# Sequence changes in an antibody Fv modelled against a bacterial Roadblock/LC7 protein

Target, a bacterial Roadblock/LC7 domain-containing protein: MDANALIDRLFALSSQIRYVAVRAADGVTMRERAGIADASASESDRYEELLVNPTLLTLVRQRGDIDCGGMRYVLIRYGRFFQFVRPLRDGHVSVAIEADADVLALAGDLDALLDAPL

Starting Fv: VH: QVQLQQSGPRLVRPSQTLSLTCAISGDSIDIELIFWSWIRQSPSRGLEWLGRTFHIPKWYDDYAVSVKSRITVNPDTSRNQFTLQLNSVTPEDTALYYCARLSLEVGGVSVEFDYWGQGTLVTVSS VL: QSALTQPASVSGSPGQSITISCTGTSSDVLLMNFVSWYQQHPDKAPKVLLYEVSKRPSGVSSRFSGSKSGNTASLTISGLQAEDQADYHCSSGLVLFPVVFGGGTKLTVL

In silico complex, binder last:
Amino acid sequence: MDANALIDRLFALSSQIRYVAVRAADGVTMRERAGIADASASESDRYEELLVNPTLLTLVRQRGDIDCGGMRYVLIRYGRFFQFVRPLRDGHVSVAIEADADVLALAGDLDALLDAPL
Amino acid sequence: QVQLQQSGPRLVRPSQTLSLTCAISGDSIDIELIFWSWIRQSPSRGLEWLGRTFHIPKWYDDYAVSVKSRITVNPDTSRNQFTLQLNSVTPEDTALYYCARLSLEVGGVSVEFDYWGQGTLVTVSS
Amino acid sequence: QSALTQPASVSGSPGQSITISCTGTSSDVLLMNFVSWYQQHPDKAPKVLLYEVSKRPSGVSSRFSGSKSGNTASLTISGLQAEDQADYHCSSGLVLFPVVFGGGTKLTVL
Repeated sequence: MDANALIDRLFALSSQIRYVAVRAADGVTMRERAGIADASASESDRYEELLVNPTLLTLVRQRGDIDCGGMRYVLIRYGRFFQFVRPLRDGHVSVAIEADADVLALAGDLDALLDAPL
Repeated sequence: QVQLQQSGPRLVRPSQTLSLTCAISGDSIDIELIFWSWIRQSPSRGLEWLGRTFHIPKWYDDYAVSVKSRITVNPDTSRNQFTLQLNSVTPEDTALYYCARLSLEVGGVSVEFDYWGQGTLVTVSS
Repeated sequence: QSALTQPASVSGSPGQSITISCTGTSSDVLLMNFVSWYQQHPDKAPKVLLYEVSKRPSGVSSRFSGSKSGNTASLTISGLQAEDQADYHCSSGLVLFPVVFGGGTKLTVL
């Protein structure tokens, strides 16, 4: 899977997507929409994608496997935006979404896109 | 392959600062997803994790609550080594001190220390 | 105090199998999925035997195996050999959190 092509497709789903990251076996690719105010620092984004999000996904998956039917994705309300995080076969996708978005609808669209064959 | 070589004084007086050095060969100290830790061992407490430093892409550190007010772990990229500094020591800080490496795989989150220094027995007494 | 409880000692004869337990509190059930085991011979640094309960690093004998039930992880050594006489430590931790070690278990091979 080409990370930049996937990122292009994810951004195309909504103008309310602020940032996309794709973590794969060979590294992490991160991109912000141009002109974003309040953009987070690239240092903290890398820390998030390499350490925080894998830990979060691991814990939620293990909890979900007990008696919740597993995990699909995690949706987080940060103070300034929502974060959608979803596992891939060998990594994950992380998508930051504007706070005024219909985040549940967009999460459904993101999940369906990531399930589709490419 | 990877080797961790410790050095530092073995006797420290109460209220002084304990300082140890861990020199790394076979790895660069600033490789991402590698965590450089200090662990100590005593008969009364067993193994006790003290803290660590790591680079992603800047330097971070984490310390155990029990020593957080007194500890510093510093990387030195020019000499490919890292240090432990523990201030205001008491006889209860007498222990065998180890440095250790944790290396994460992609997507990994579990802690396993795969390379250890040789150990330095530090005695704190007057 | 350690949050992980190990027996102080265990013993076995050559060729037997033995098991060493590592028990967290009842609230630790998910954290017990991240248990590692270390072997430590006298005057030597610990050496990792297992991580994530049952995963074996390259170069570690298949005589060492691990399992978990509830809040208890177990290390099993099959085909016990004299050189297995050592201290054994369990630990639990995730990379973003402090590491906790058990009190250690002395294995005597009779």

The site was mostly helical. VH covered target Tyr47, Leu50 and Leu51, with a salt bridge from VH Glu32 to target Arg46, and its CDR-H3 reached target Ala25, Pro54, Thr55 and Thr58. VL lay along the target from Leu51 to Arg63. Binder residues carry a VH or VL label, unlabelled residues are the target's, and numbering is sequential along each chain. All structures and effects were computed, and none was confirmed by experiment.

1. VL Asn33Glu changed a CDR-L1 residue that lay against Gln62 and hydrogen-bonded to it. The change left predicted binding about as it was. Glutamate kept both interactions, so the charge apparently added little beside a neutral partner. Asparagine stayed.

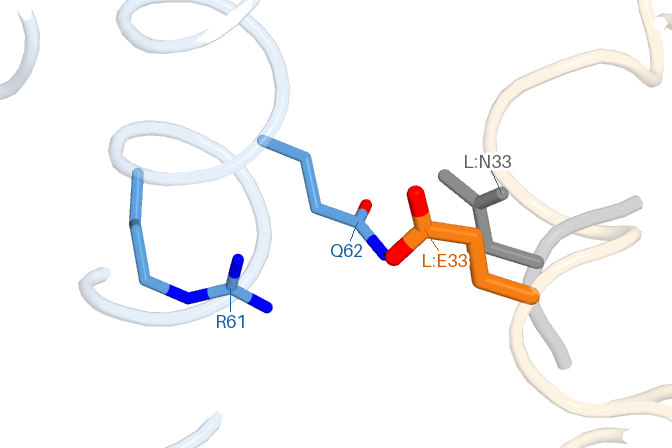
VL Asn33Glu beside Arg61 and Gln62, with the old side chain gray, the new one orange and target residues blue. In every panel, a dashed line is a polar contact in that particular model; a bond that most other predictions lack is treated as absent in the text.

2. VL Leu30Phe enlarged a CDR-L1 residue resting on Gln62 and Arg63. Taken alone, this variant was expected to bind about as tightly as the working design. The ring kept Arg63 and exchanged Gln62 for Ile66, probably an even trade, and was not adopted.

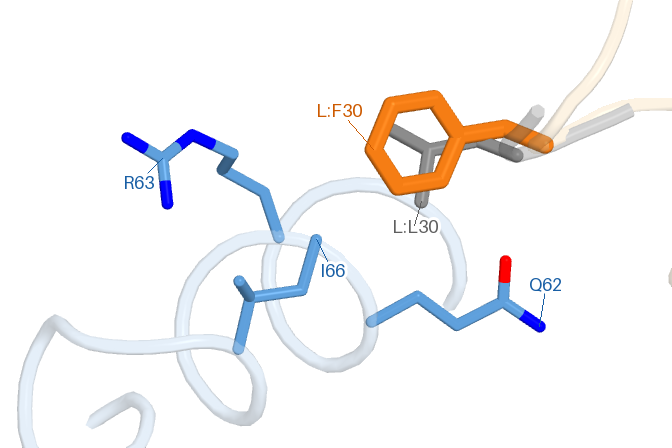
VL Leu30Phe with Gln62, Arg63 and Ile66.

3. VL Leu96Phe altered the CDR-L3 residue seated against Leu51, Val52 and Thr55. Its predicted affinity trailed that of the working design. Phenylalanine kept those neighbours and reached Tyr47, but VH Ile56 came off Arg46. The extra bulk may have disturbed the fit nearby, and leucine stayed.

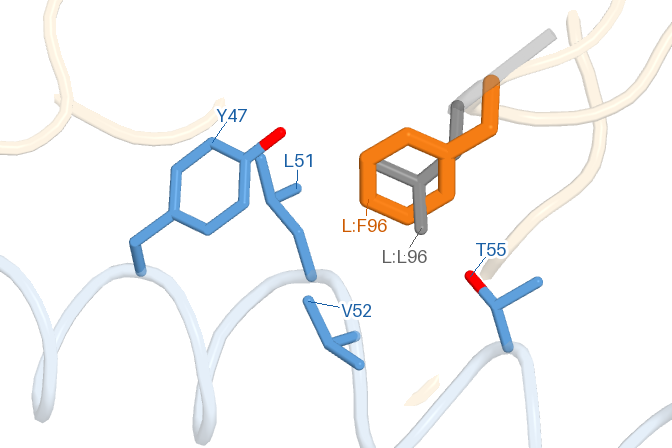
VL Leu96Phe among Tyr47, Leu51, Val52 and Thr55.

4. VH Glu112Tyr replaced a CDR-H3 residue with no persistent target contact. Per the model, it probably boosted affinity, and it entered the working design. Tyrosine made no lasting contact either. VL Leu94 gained Thr55, while VH Phe54 lost Leu51, VH Ile56 lost Leu50 and VH Val106 lost Ala25. These shifts did not explain the gain; an effect on loop shape or charge was possible.

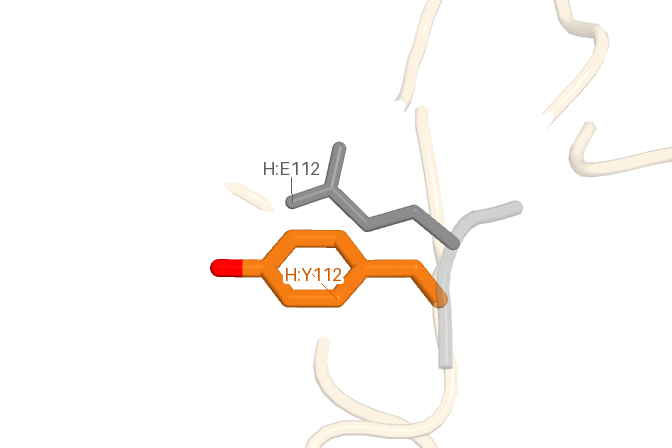
VH Glu112Tyr, with no target residue near enough to draw.

5. VH Phe54Leu removed a CDR-H2 ring lying on Tyr47. This left modelled binding essentially unchanged. Leucine only grazed Leu51, while VH Ile56 traded Leu51 for Tyr47 and Leu50, perhaps compensating. Phenylalanine was retained.

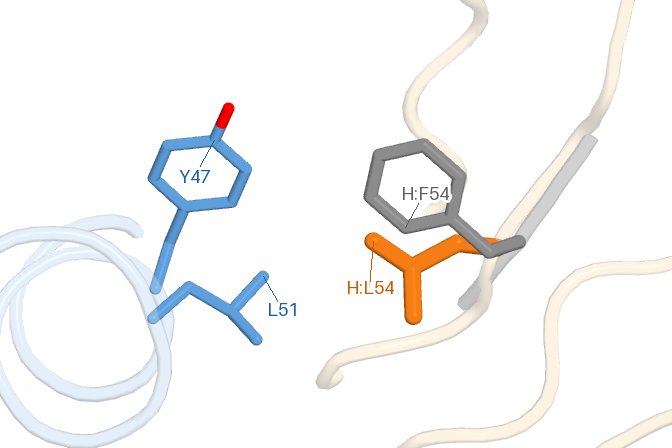
VH Phe54Leu with Tyr47 and Leu51.

6. VH Phe35Leu, VH Tyr60Trp, VH Gly107Leu and VL Leu94Thr came together. The phenylalanine had touched Leu51, the tyrosine Tyr47, the glycine Arg23 faintly, and the leucine Thr55 and Leu59. Taken as a whole, the variant was predicted to bind far less tightly than the working design and was dropped. It could not be placed reliably on the target, so no particular change or contact could be blamed.

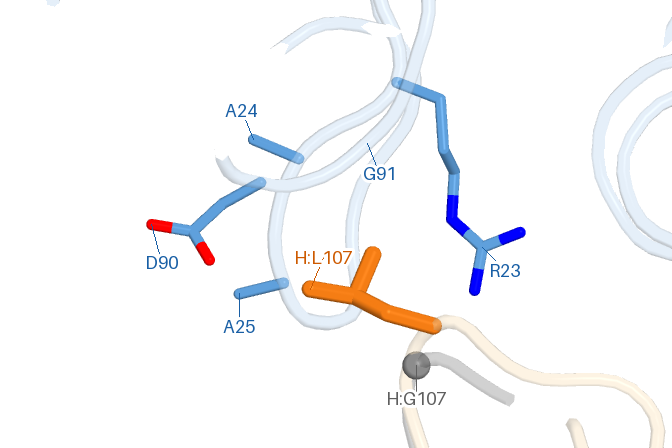
VH Gly107Leu with Arg23, Ala24, Ala25, Asp90 and Gly91.

7. VH Gly107Thr added a side chain where CDR-H3 just brushed Arg23. The computed affinity roughly equalled that of the working design. Threonine settled against Ala25, apparently too small an addition to matter, and glycine stayed.

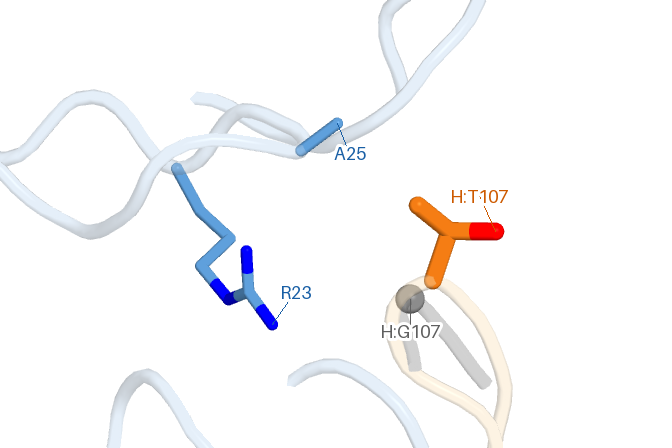
VH Gly107Thr beside Arg23 and Ala25.

8. VL Asn33Thr replaced the amide hydrogen-bonded to Gln62. In the model, it probably made little difference to affinity. Threonine lost the bond and scarcely reached Gln62, suggesting that this bond was worth little, as is common where water competes. The change was not kept.

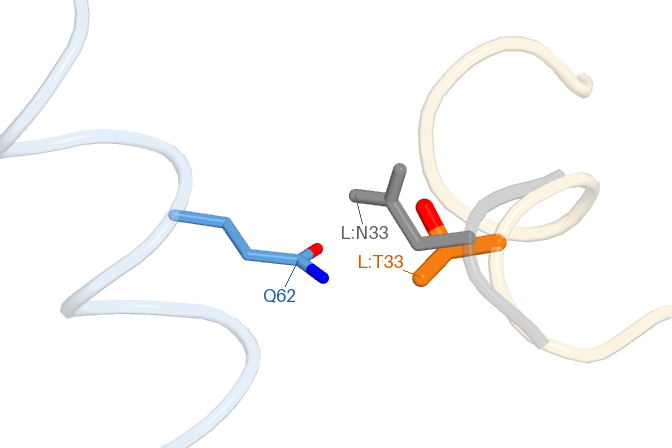
VL Asn33Thr beside Gln62.

9. VH Phe35Met and VH Phe54Met replaced the rings on Leu51 and Tyr47, alongside VL Asn33Thr at the Gln62 bond and VL Leu96Val against Leu51, Val52 and Thr55. The combination greatly weakened predicted binding and was discarded. VL Val96 kept its partners, but VH Met35 had no stable contact, and VH Met54 and VL Thr33 only skimmed the target. VL Val95 gained Leu51, while VL Leu30 lost Arg63 and VL Phe34 lost Gln62. Small losses across both chains may have added up.

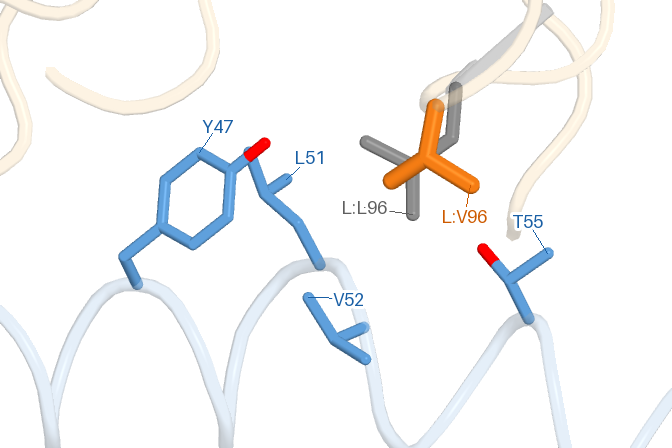
VL Leu96Val among Tyr47, Leu51, Val52 and Thr55.

10. VH Val106Tyr enlarged a CDR-H3 residue that by then had no consistent contact. On its own, this variant was expected to bind more tightly than the working design, and it was carried forward. Tyrosine lay against Arg23, Ala25, Gly27 and Leu50 and hydrogen-bonded to the backbone of Ala24 and Gly27. A long aromatic side chain with a polar tip probably suited this spot, bridging the helix and the neighbouring strands as valine could not.

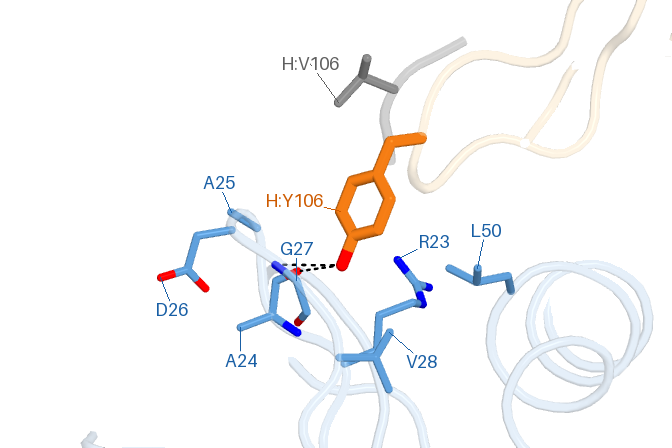
VH Val106Tyr with Arg23 through Val28 and Leu50.

11. VH Tyr60Phe, VH Tyr106Asp, VH Val109Leu and VL Leu94Phe were combined. The old residues had touched, respectively, Tyr47; the Arg23 to Gly27 segment and Leu50; Pro54, Thr55 and Thr58; and Thr55 and Leu59. Predicted affinity fell far short of the working design's, and the set was rejected. No dependable binding arrangement emerged. Losing the VH Tyr106 ring was a plausible cause, but was not isolated.

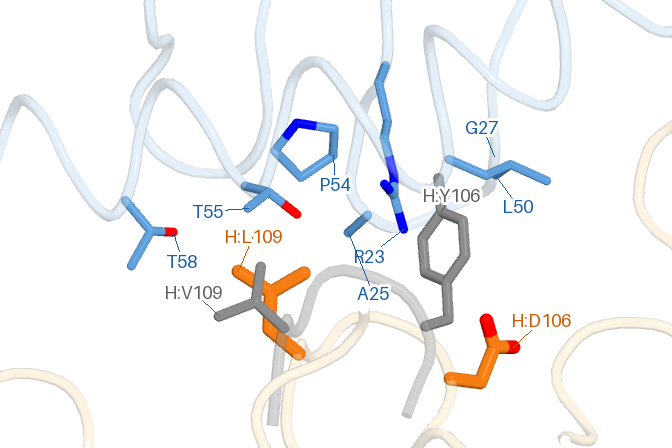
VH Tyr106Asp and VH Val109Leu with Arg23, Ala25, Gly27, Leu50, Pro54, Thr55 and Thr58.

12. VL Val95Leu lengthened a CDR-L3 residue in glancing contact with Leu51 and Thr55. Per the model, it probably lowered affinity. Leucine sat against Leu51, but VH Tyr106 lost Leu50, so the new contact may have cost a better one. Valine stayed.

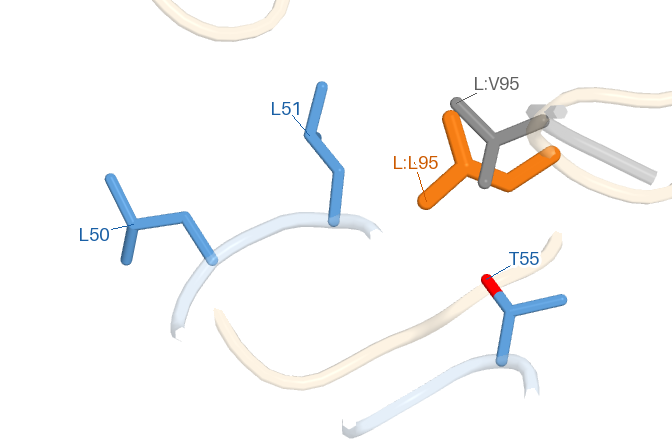
VL Val95Leu with Leu50, Leu51 and Thr55.

13. VH Tyr106Pro replaced the ring spanning the strands and Leu50. With it came VL Leu30Phe, at a residue on Arg63, and VL Val95Ile and VL Phe97Tyr, where valine had grazed Leu51 and Thr55 and phenylalanine Leu59. Together they sharply weakened modelled binding and were dropped. Proline merely brushed Ala25, without the backbone bonds. VL Phe30 moved to Gln62 and Ile66, and the other two stayed marginal. The missing tyrosine interactions seemed the likeliest cause, though the VL changes may have contributed.

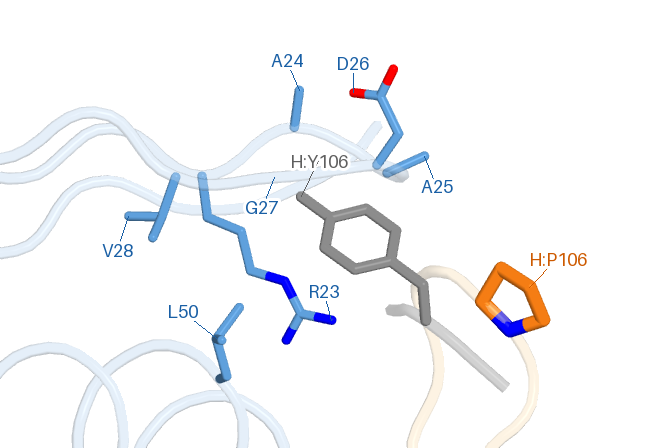
VH Tyr106Pro with Arg23 through Val28 and Leu50.

14. VH Phe35Met exchanged the CDR-H1 ring on Leu51 for a flexible chain. Taken alone, the variant was predicted to bind about as tightly as the working design. Methionine hardly reached Leu51, but VH Phe54 picked it up, VH Ile56 gained Tyr47 and VL Leu30 gained Gln62, which probably offset the loss. Phenylalanine stayed.

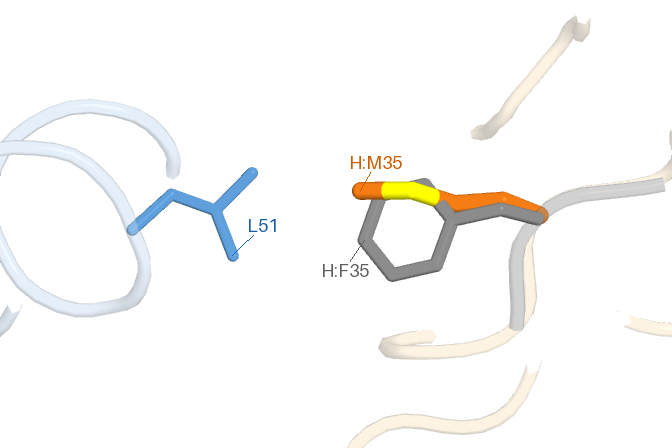
VH Phe35Met beside Leu51.

15. VH Phe54Leu and VH Tyr60Trp changed both rings on Tyr47, while VH Val109Ile and VL Leu94Gln changed residues covering the helix from Pro54 to Leu59. The computed affinity lagged far behind the working design's, and none was kept. Tryptophan held Tyr47 and added Ser44, and isoleucine kept valine's partners, but VH Leu54 and VL Gln94 made only faint contact. VH Phe35 lost Leu51 as VL Val95 gained it, and VH Tyr106 gained a hydrogen bond to Arg23 but no longer packed against Gly27 or Leu50. A polar glutamine facing Leu59 may have been one of several costs.

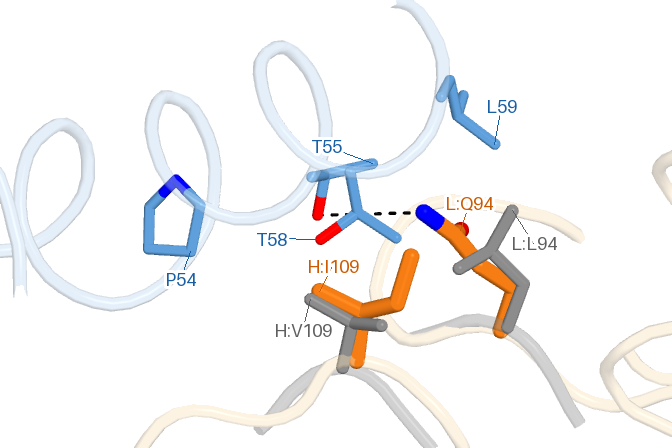
VH Val109Ile and VL Leu94Gln with Pro54, Thr55, Thr58 and Leu59.

16. VH Ile31Thr in CDR-H1 accompanied VH Leu102Met, VH Leu104Met and VH Gly107Leu in CDR-H3. The first two positions had no regular contact, and the others lightly touched Leu51 and Arg23, respectively. In the model, the set probably raised affinity, and all four entered the working design. VH Met104 rested on Leu51 and VH Leu107 on Arg23 and Ala25, while VH Thr31 and VH Met102 made no lasting contact. VH Glu32 gained Leu50, and VL Leu30 gained Gln62. Fuller nonpolar packing was a reasonable explanation, but no single change could be credited.

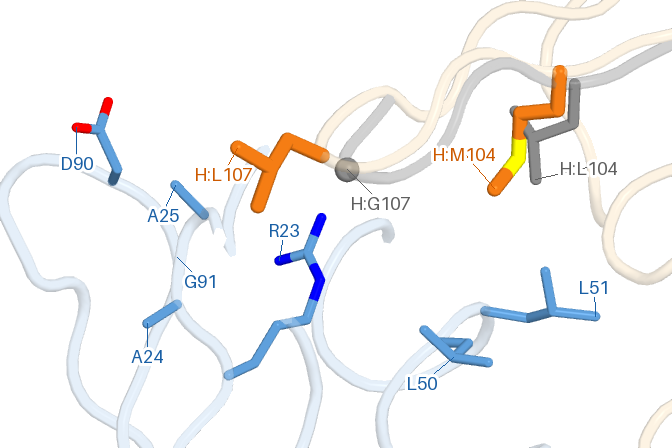
VH Gly107Leu and VH Leu104Met with Arg23, Ala24, Ala25, Leu50, Leu51, Asp90 and Gly91.

Variant 16 was the best overall, with a confidently modelled interface and predicted binding far stronger than at the start. It carried VH Ile31Thr, VH Leu102Met, VH Leu104Met, VH Val106Tyr, VH Gly107Leu and VH Glu112Tyr, with VL unchanged.

Final Fv: VH: QVQLQQSGPRLVRPSQTLSLTCAISGDSIDTELIFWSWIRQSPSRGLEWLGRTFHIPKWYDDYAVSVKSRITVNPDTSRNQFTLQLNSVTPEDTALYYCARMSMEYLGVSVYFDYWGQGTLVTVSS VL: QSALTQPASVSGSPGQSITISCTGTSSDVLLMNFVSWYQQHPDKAPKVLLYEVSKRPSGVSSRFSGSKSGNTASLTISGLQAEDQADYHCSSGLVLFPVVFGGGTKLTVL

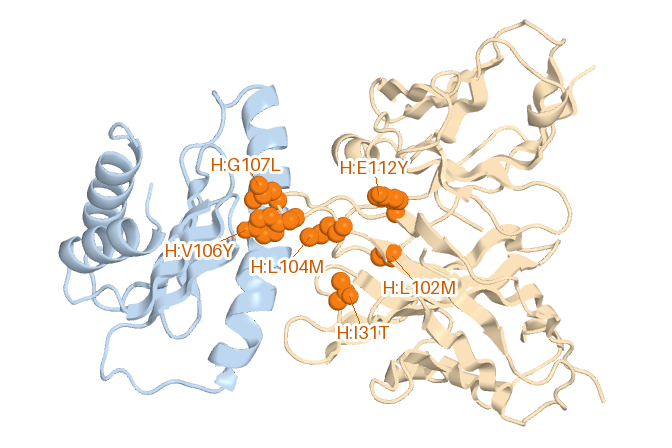
The final complex, with the target pale blue, the binder pale orange and side chains that differ from the start as orange spheres.

The predictions favored a largely nonpolar cover for the helical surface: VH Phe54 and VH Tyr60 on Tyr47; VH Phe35, VH Ile56, VH Met104 and VL Leu96 around Leu51; and VH Val109, VL Phe34, VL Leu94 and VL Phe97 from Pro54 to Leu59. The VH Glu32 salt bridge to Arg46 persisted, though its worth was never tested. The clearest preferences were for VH Tyr106, which combined packing with bonds to the target backbone, and for tyrosine over glutamate at VH 112, outside the direct contacts. VH Met104 and VH Leu107 were favored only as part of a group.

VL 30, VL 33, VH 35 and VH 54 each tolerated the single changes tried, without gain. The predictions argued against added bulk at VL 95 or VL 96, and against combinations that removed VH Tyr106 or altered several established helix contacts at once.